Substitutions in a nanobody modelled against Thalassospira gluconokinase

The target was gluconokinase from Thalassospira, with the sequence: MAGGLAIKAEFVIVMGVSGSGKTAVAKGLASIMNGVWLDADDYHPPQNVENMRNGIPLDDEMRWPWLASLGAAAKEVAHGIEPNHVSPKIFIACSALKRRYRDFLRDHMAPVTFVFLDGSREVIRSRLDRRVGHFMPPGLLDSQLADLEPLGPDEISVTVSIDAPIEAVVSTAAARLAAGEIDSPSTKTHNTAGKPVTQGEDR

The starting nanobody, numbered sequentially along its chain, was: QVQLVESGGGLVQPGGSLRLSCAASRSILFAPASGWYRQAPGKERESVASHFINGETNYADSVKGRFTISRDNAKNTVYLQMNSLKPEDTAVYYCTTLRLDSDSESWGQGTQVTVSS

Backbone model:
Amino acid sequence: MAGGLAIKAEFVIVMGVSGSGKTAVAKGLASIMNGVWLDADDYHPPQNVENMRNGIPLDDEMRWPWLASLGAAAKEVAHGIEPNHVSPKIFIACSALKRRYRDFLRDHMAPVTFVFLDGSREVIRSRLDRRVGHFMPPGLLDSQLADLEPLGPDEISVTVSIDAPIEAVVSTAAARLAAGEIDSPSTKTHNTAGKPVTQGEDR
Amino acid sequence: QVQLVESGGGLVQPGGSLRLSCAASRSILFAPASGWYRQAPGKERESVASHFINGETNYADSVKGRFTISRDNAKNTVYLQMNSLKPEDTAVYYCTTLRLDSDSESWGQGTQVTVSS
Repeated sequence: MAGGLAIKAEFVIVMGVSGSGKTAVAKGLASIMNGVWLDADDYHPPQNVENMRNGIPLDDEMRWPWLASLGAAAKEVAHGIEPNHVSPKIFIACSALKRRYRDFLRDHMAPVTFVFLDGSREVIRSRLDRRVGHFMPPGLLDSQLADLEPLGPDEISVTVSIDAPIEAVVSTAAARLAAGEIDSPSTKTHNTAGKPVTQGEDR
Repeated sequence: QVQLVESGGGLVQPGGSLRLSCAASRSILFAPASGWYRQAPGKERESVASHFINGETNYADSVKGRFTISRDNAKNTVYLQMNSLKPEDTAVYYCTTLRLDSDSESWGQGTQVTVSS
């Protein structure tokens, strides 16, 4: 029975820098599309928790066990979804800023679509200033923007502007995901960041 | 996901001290920032004190030298020690946290601090 294959869960990583709205969008998408959502910050291994308690920032050696734990949790949730669910989706709030982190995630959960929450430095800073003021850790936004590697043409993605109310961001992402309207490879050109002159200031 | 409950507010005379506590329902070890805001009647909410994951702290100019923020990660609690209180410190004080990778923030319901003259 060729049409009797069970529909596997789809993984959707809602990504972006701090202040882009990853958690709010992942929750909203899960609600609208009748899926489930996970927060990557819930899956740090105990050693990472201890390091961060002591003020040690994450490095890649600490990231790999974290992303592996996230992948295991996502697959466990997927195994719990009833076989008769139509197009079940698991939404994951995770920054996923570097290509090698996204490659790791794709290797540990499949298939993956990335929803990139795209905002200018000015839009993100303005939102953070209104919400947290000088509560924001110094230099965090600039560090994350410097870490952000553009999505490549081989990464299935949906880019959504965050210069809109949260409800509109969620609605736009949900509509594109439901319609299968992913970003065109030609719109992911390499030229927008092709001149390395100074660190993070040539935007 | 993070539930925050403030306590320790109350009525105190000028020059007195109070210690505010903020208990978190989940580990705040992942929070890049935890802190305290306050709002007096008819005024905008303002940041009072922040404690960053790297150990740095930040204080509003009006409270420097009088207030101290600290964390007890084992108890999932953030504290604000308030000394040399003044009538202008009268406000509702709110605890807040910001998660490390997700950008979710949590706010408590607030605790009233009243400094009577």

All structures and binding effects described here were predicted by computation, and none was measured.

Introducing S104L into CDR3 of the binder lowered its predicted affinity for the target. The substitution exchanged a small hydroxyl side chain for a larger hydrophobic one. Neither the starting design nor the variant could be placed reliably on the target, so no contacts were available to explain the decline. The starting design remained the reference, the best design so far and the parent of the next.

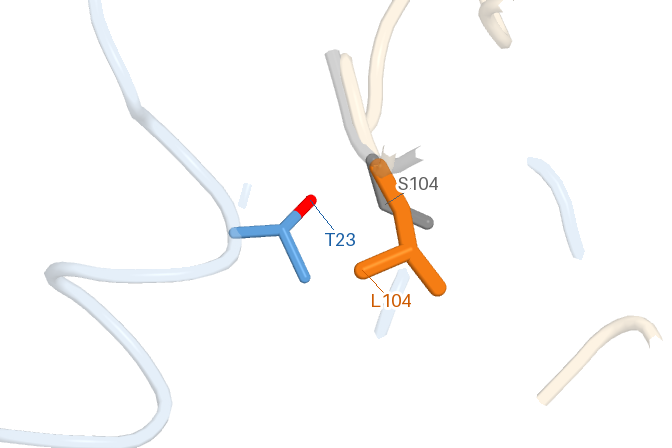
S104L near target T23, with the old side chain in gray, the new one in orange and target residues in blue. Throughout, dashed lines are the polar contacts of just the one model drawn; the discussion ignores those that don't recur across predictions.

The modelled grip of the S34M/S50Q variant on the target loosened. Serines in CDR1 and CDR2 gave way to longer side chains, one nonpolar and one polar. The binding mode was still uncertain, leaving the cause unknown and the effects of the two substitutions unresolved. Neither was kept.

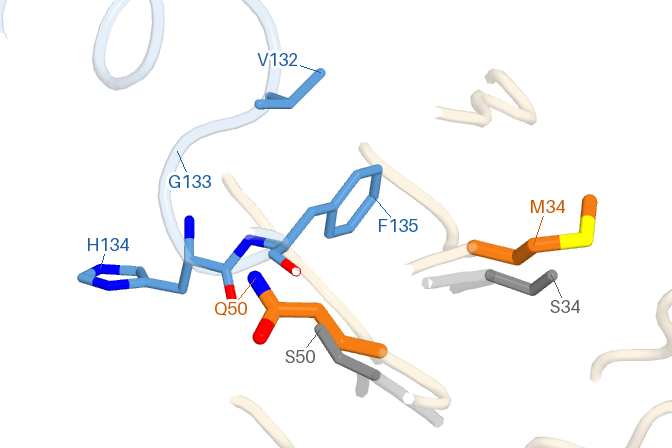
S50Q and S34M with target V132, G133, H134 and F135.

For the N54D/D101E variant, the predicted strength of binding grew, and this design became the reference. Where the start had no dependable pose, the variant had a defined one. E101 in CDR3 packed against target D41 and W66 and hydrogen-bonded to both the side chain and the backbone of target S95, while its own backbone bonded to target D41 and S95. D54 in CDR2 made no stable contact with the target. The contacts suggested that the extra methylene of glutamate brought the carboxylate within reach of the S95 loop, although this design alone could not separate the two substitutions.

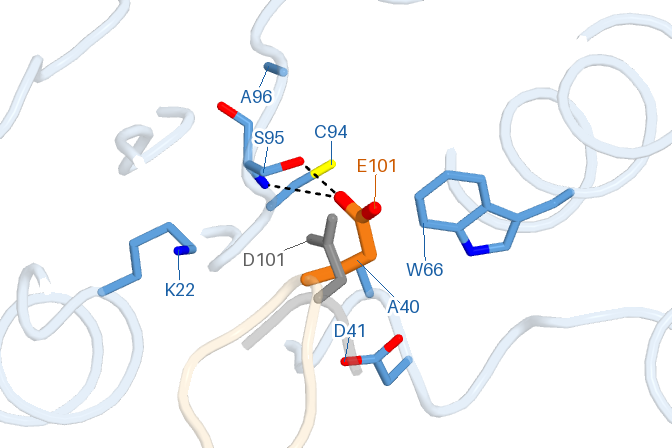
D101E among target K22, A40, D41, W66, C94, S95 and A96.

With L98M/E101K, both in CDR3, the binder was predicted to grip the target much worse. In the reference, L98 rested against target H134 and E101 held the site around target S95, whereas the variant had no reliable pose. Lysine reversed the charge at position 101 and could not accept hydrogen bonds as a carboxylate does. That was a plausible cause, but the more flexible methionine may also have contributed, and the pair was discarded.

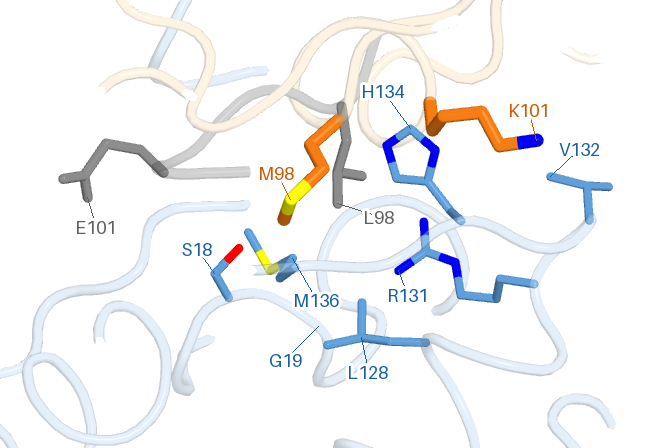
E101K and L98M overlaid on the reference pose, with target residues including S18, R131, H134 and M136.

Introducing F52W/E101F lowered the binder's predicted affinity. F52 in CDR2 had packed against target F135, M136 and P137, a nonpolar stretch of loop well suited to a phenyl ring. Tryptophan added bulk there, and phenylalanine at 101 removed the side chain's capacity for hydrogen bonding. Either change could have accounted for the loss of a well-defined complex, and the reference was unchanged.

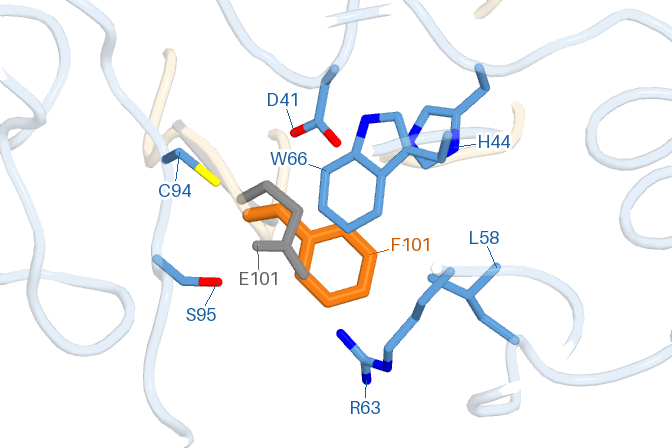
E101F with target residues including D41, H44, W66 and S95.

The computed grip of the L29I/D103Q variant loosened greatly. L29 in CDR1 had lain against target M52 and R53. D103 in CDR3 had formed a salt bridge with target K22 and hydrogen bonds to target S18 and the backbone from G19 to K22. A glycine-rich loop next to a lysine is a typical site for an anion, so neutral glutamine probably suited it poorly. The variant had no dependable pose and was set aside, although the effect of D103Q was not separated from that of L29I.

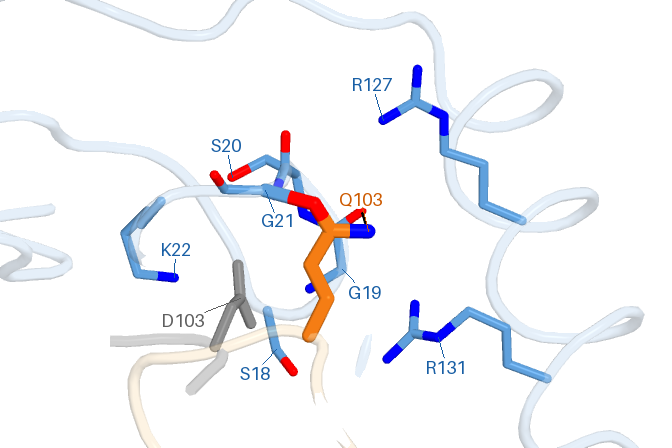
D103Q beside target S18 to K22, R127 and R131.

For the R99H/E101R variant, the expected strength of binding shrank sharply. R99 in CDR3 had formed salt bridges with target D39 and D42 and a hydrogen bond to the backbone of target D41. Histidine is shorter and mostly uncharged, making it a poor partner for this acidic patch, while arginine placed a bulky cation where the E101 carboxylate had been. Both changes may have contributed to the uncertain pose of the variant, and neither was carried forward.

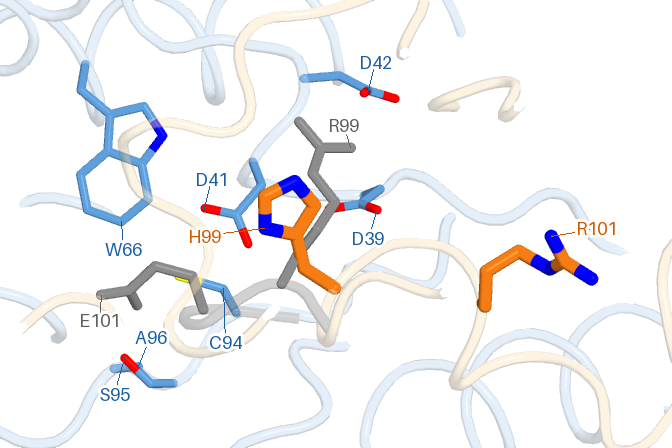
E101R and R99H overlaid on the reference pose, with target residues including D39, D41, D42 and S95.

With L98I, the binder was predicted to grip the target about the same. Isoleucine packed against target H134, as leucine had. Elsewhere, the backbone of binder E101 gained a hydrogen bond to target K22, and binder F30 lost its contact with target N48. The position appeared to accept either branched hydrophobic side chain, and the reference retained leucine.

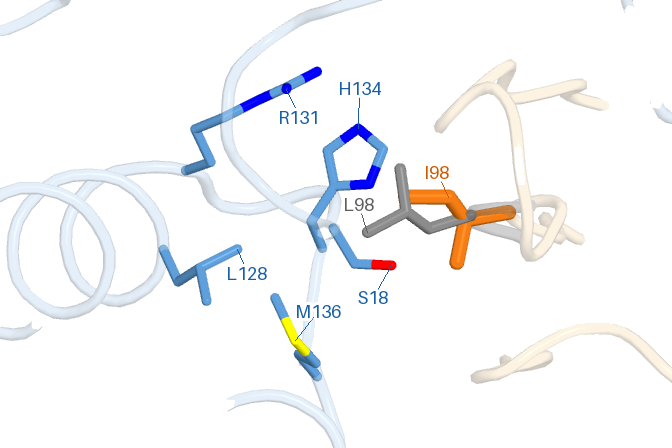
L98I with target S18, L128, R131, H134 and M136.

Introducing E101D into the binder greatly lowered its predicted affinity, and the substitution was rejected. This reversion kept the charge and left D54 in place, yet the modelled complex became unreliable. It therefore isolated glutamate at 101 as necessary for the earlier gain. Charge alone was not enough, probably because aspartate was too short to reach target S95 and pack against target W66 while the backbone stayed in position.

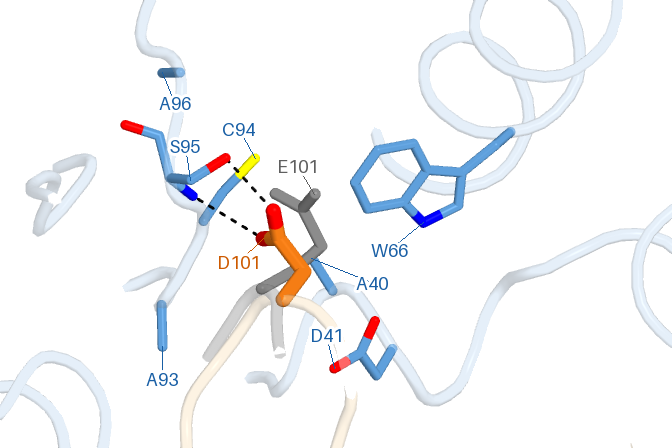
E101D with target residues including D41, W66, C94 and S95.

The predicted grip of the S104E variant on the target loosened markedly. In the reference, S104 packed against target T23, bonded to it through the backbone and hydrogen-bonded to target D39. Glutamate would have brought a larger, negatively charged group close to that aspartate. Repulsion or crowding could explain why no clear pose emerged, and crowding would also fit the earlier result with leucine. Serine was retained.

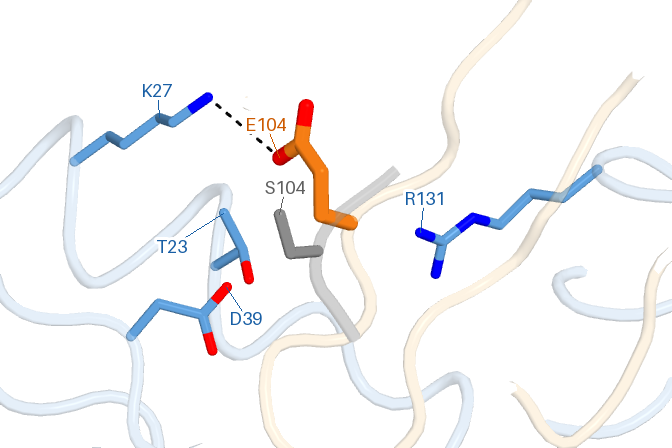
S104E with target T23, K27, D39 and R131.

For the T97D variant, the computed strength of binding shrank severely. T97, at the base of CDR3, had only grazed target H134, so its contacts did not explain the loss of a reliable pose. A charged residue in place of a β-branched one may have disturbed the support for the loop. The reference stayed as it was.

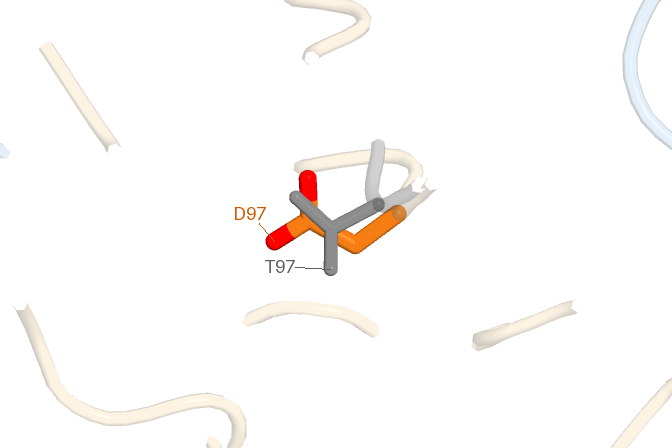
T97D, with no target residue near enough to be drawn.

With T96F/S102E in CDR3, the binder was expected to grip the target far worse. T96 had made only marginal contact with target H134. S102, by contrast, was closely enclosed, hydrogen-bonding to target D39 and D41, packing against target D39 and A93, and bonding through its backbone to target T23 and D41. Glutamate was probably too large and wrongly charged for that space, though the bulky F96 could also have distorted the loop. The variant could not be positioned with confidence and was dropped.

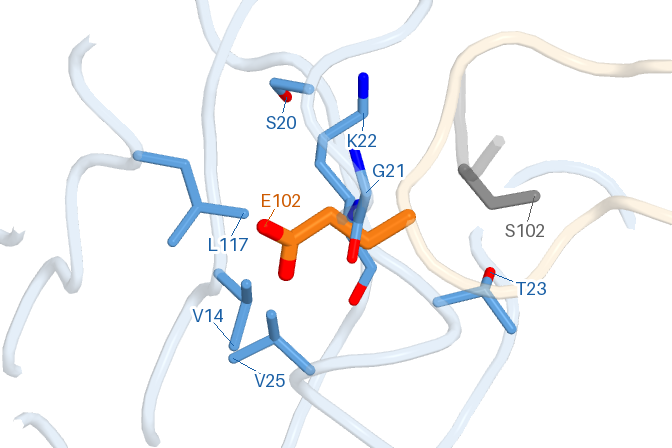
S102E overlaid on the reference pose, with target residues including S20, G21, K22 and T23.

Introducing F30W/E101M lowered the predicted affinity by a large margin. F30 in CDR1 had packed against target H44, N48, V49 and M52, where the larger indole may not have fitted. Methionine offered length at 101 without a carboxylate, and the variant again lacked a settled pose. Every replacement of E101 had now fared worse, consistent with a need for both reach and an acidic group, although only aspartate had been tested alone. Neither substitution was kept.

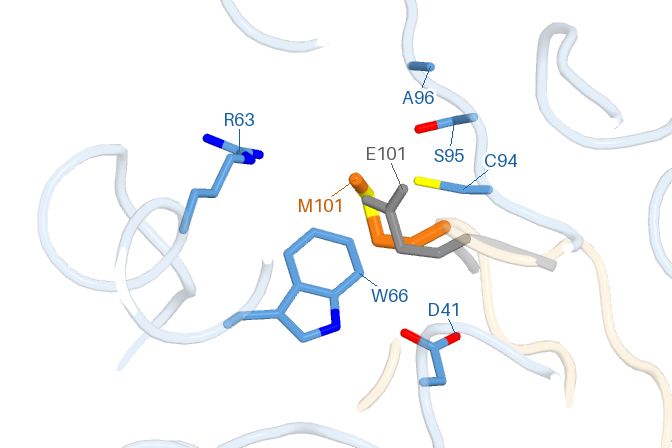
E101M with target D41, R63, W66, C94, S95 and A96.

The modelled grip of the L29V variant on the target tightened, and it became the reference. Valine kept the contacts of leucine with target M52 and R53 and added target V49. Binder A33, S47 and F52 gained packing against target P137, H134 and P138, respectively, while binder Y37 lost a hydrogen bond to the backbone of target G133. The shorter hydrophobic side chain may have let CDR1 sit closer to this target helix, with small adjustments spreading across the interface.

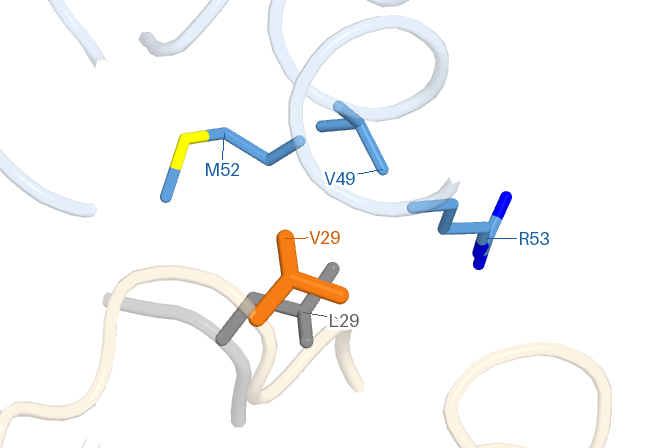
L29V against target V49, M52 and R53.

For the R26S/S50P variant, the predicted strength of binding persisted at about the same level. Serine at 26 in CDR1 gave up the salt bridge to target D42 and made no lasting contact. Proline at 50 in CDR2 packed against target F135, which serine had only brushed. Binder L98 lost its packing on target M136, and binder S102 its packing on target D39. Either the R26 salt bridge contributed little or the proline offset its loss. The reference was not replaced.

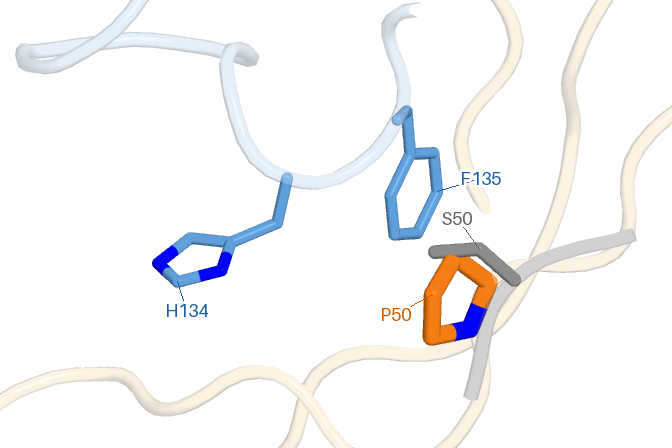
S50P beside target H134 and F135.

With P32L/L98I, the binder was predicted to grip the target far better, and this design became the reference. In CDR1, P32 had packed against target P137 and L140, whereas L32 lay against target M136. In CDR3, residue 98 shifted from target F135 and M136 to target R131 and V132. Framework residue Y37 gained hydrogen bonds to the backbone of target R130, R131 and G133, while binder A33 lost packing on target F135 and P137, and Y37 on F135. The two hydrophobic side chains seemed to support a different fit of this target segment against the binder. L98I alone had been neutral, but before L29V was present, so the gain could have come from P32L or from the combination.

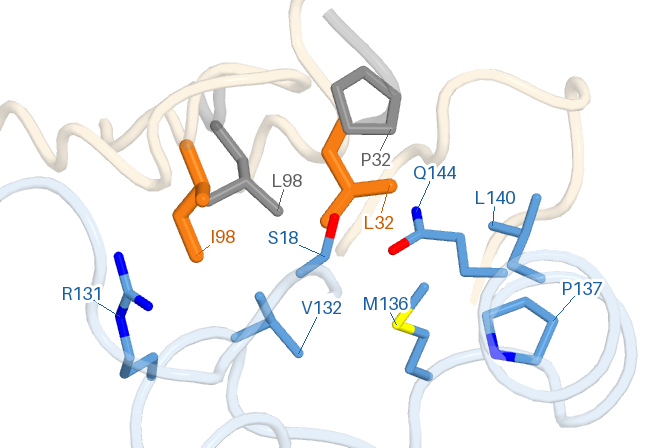
P32L and L98I with target residues including R131, V132, M136, P137 and L140.

Introducing E56S/S104A kept the binder's predicted affinity about the same. E56 in CDR2 had packed against target P137, which serine scarcely reached. A104 still packed against target T23 but lacked the backbone hydrogen bond made by S104. Binder F52 and N58 gained contact with target F135, and binder S47 lost contact with target G133. The tolerance of alanine, unlike leucine or glutamate, suggested that small size mattered more than a hydroxyl at 104. The pair was not carried forward.

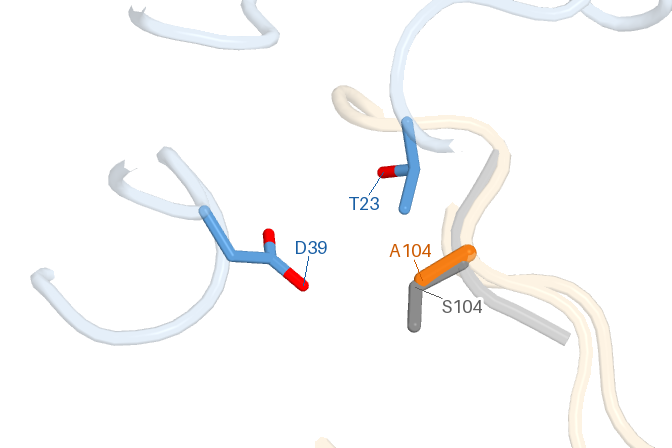
S104A with target T23 and D39.

The best design overall was L29V/P32L/N54D/L98I/D101E, which had a confidently modelled interface and was predicted to bind far better than the start. Its sequence was: QVQLVESGGGLVQPGGSLRLSCAASRSIVFALASGWYRQAPGKERESVASHFIDGETNYADSVKGRFTISRDNAKNTVYLQMNSLKPEDTAVYYCTTIRLESDSESWGQGTQVTVSS

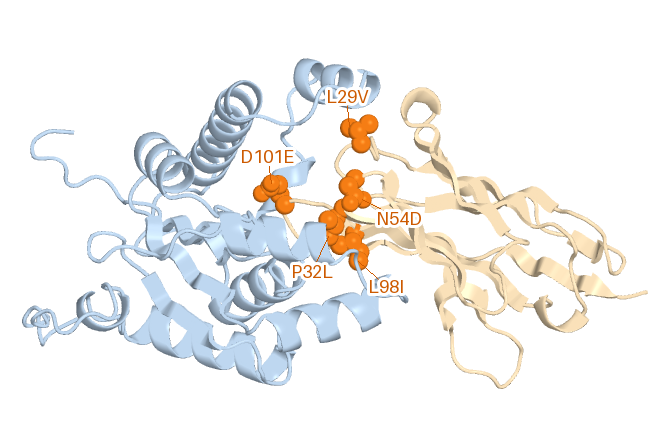
The final complex, with the target in pale blue, the binder in pale orange and side chains that differ from the start as orange spheres.

For this target, the predictions favored a polar CDR3 with closely matched side chains. The best-supported requirement was glutamate at binder position 101, reaching target S95 and W66. Modelled contacts and paired substitutions also supported arginine at 99 for target D39 and D42, serine at 102 beside target D39 and D41, and aspartate at 103 for the target loop from S18 to K22. Position 104, against target T23, suited serine or alanine.

Around this core, the predictions favored hydrophobic residues of moderate size: binder V29 and F30 against the target helix bearing V49 and M52, and binder L32, F52 and I98 along target R131 to L140, where binder Y37 supplied hydrogen bonds to the backbone. Binder positions 26, 50 and 56 appeared more permissive. The predictions disfavored shortening E101 or placing an acidic residue at 97 or 104. Less certainly, because the changes came in pairs, they also disfavored removing the negative charge at 101 or 103, losing the positive charge at 99, or adding bulk at 30, 52, 96 or 102.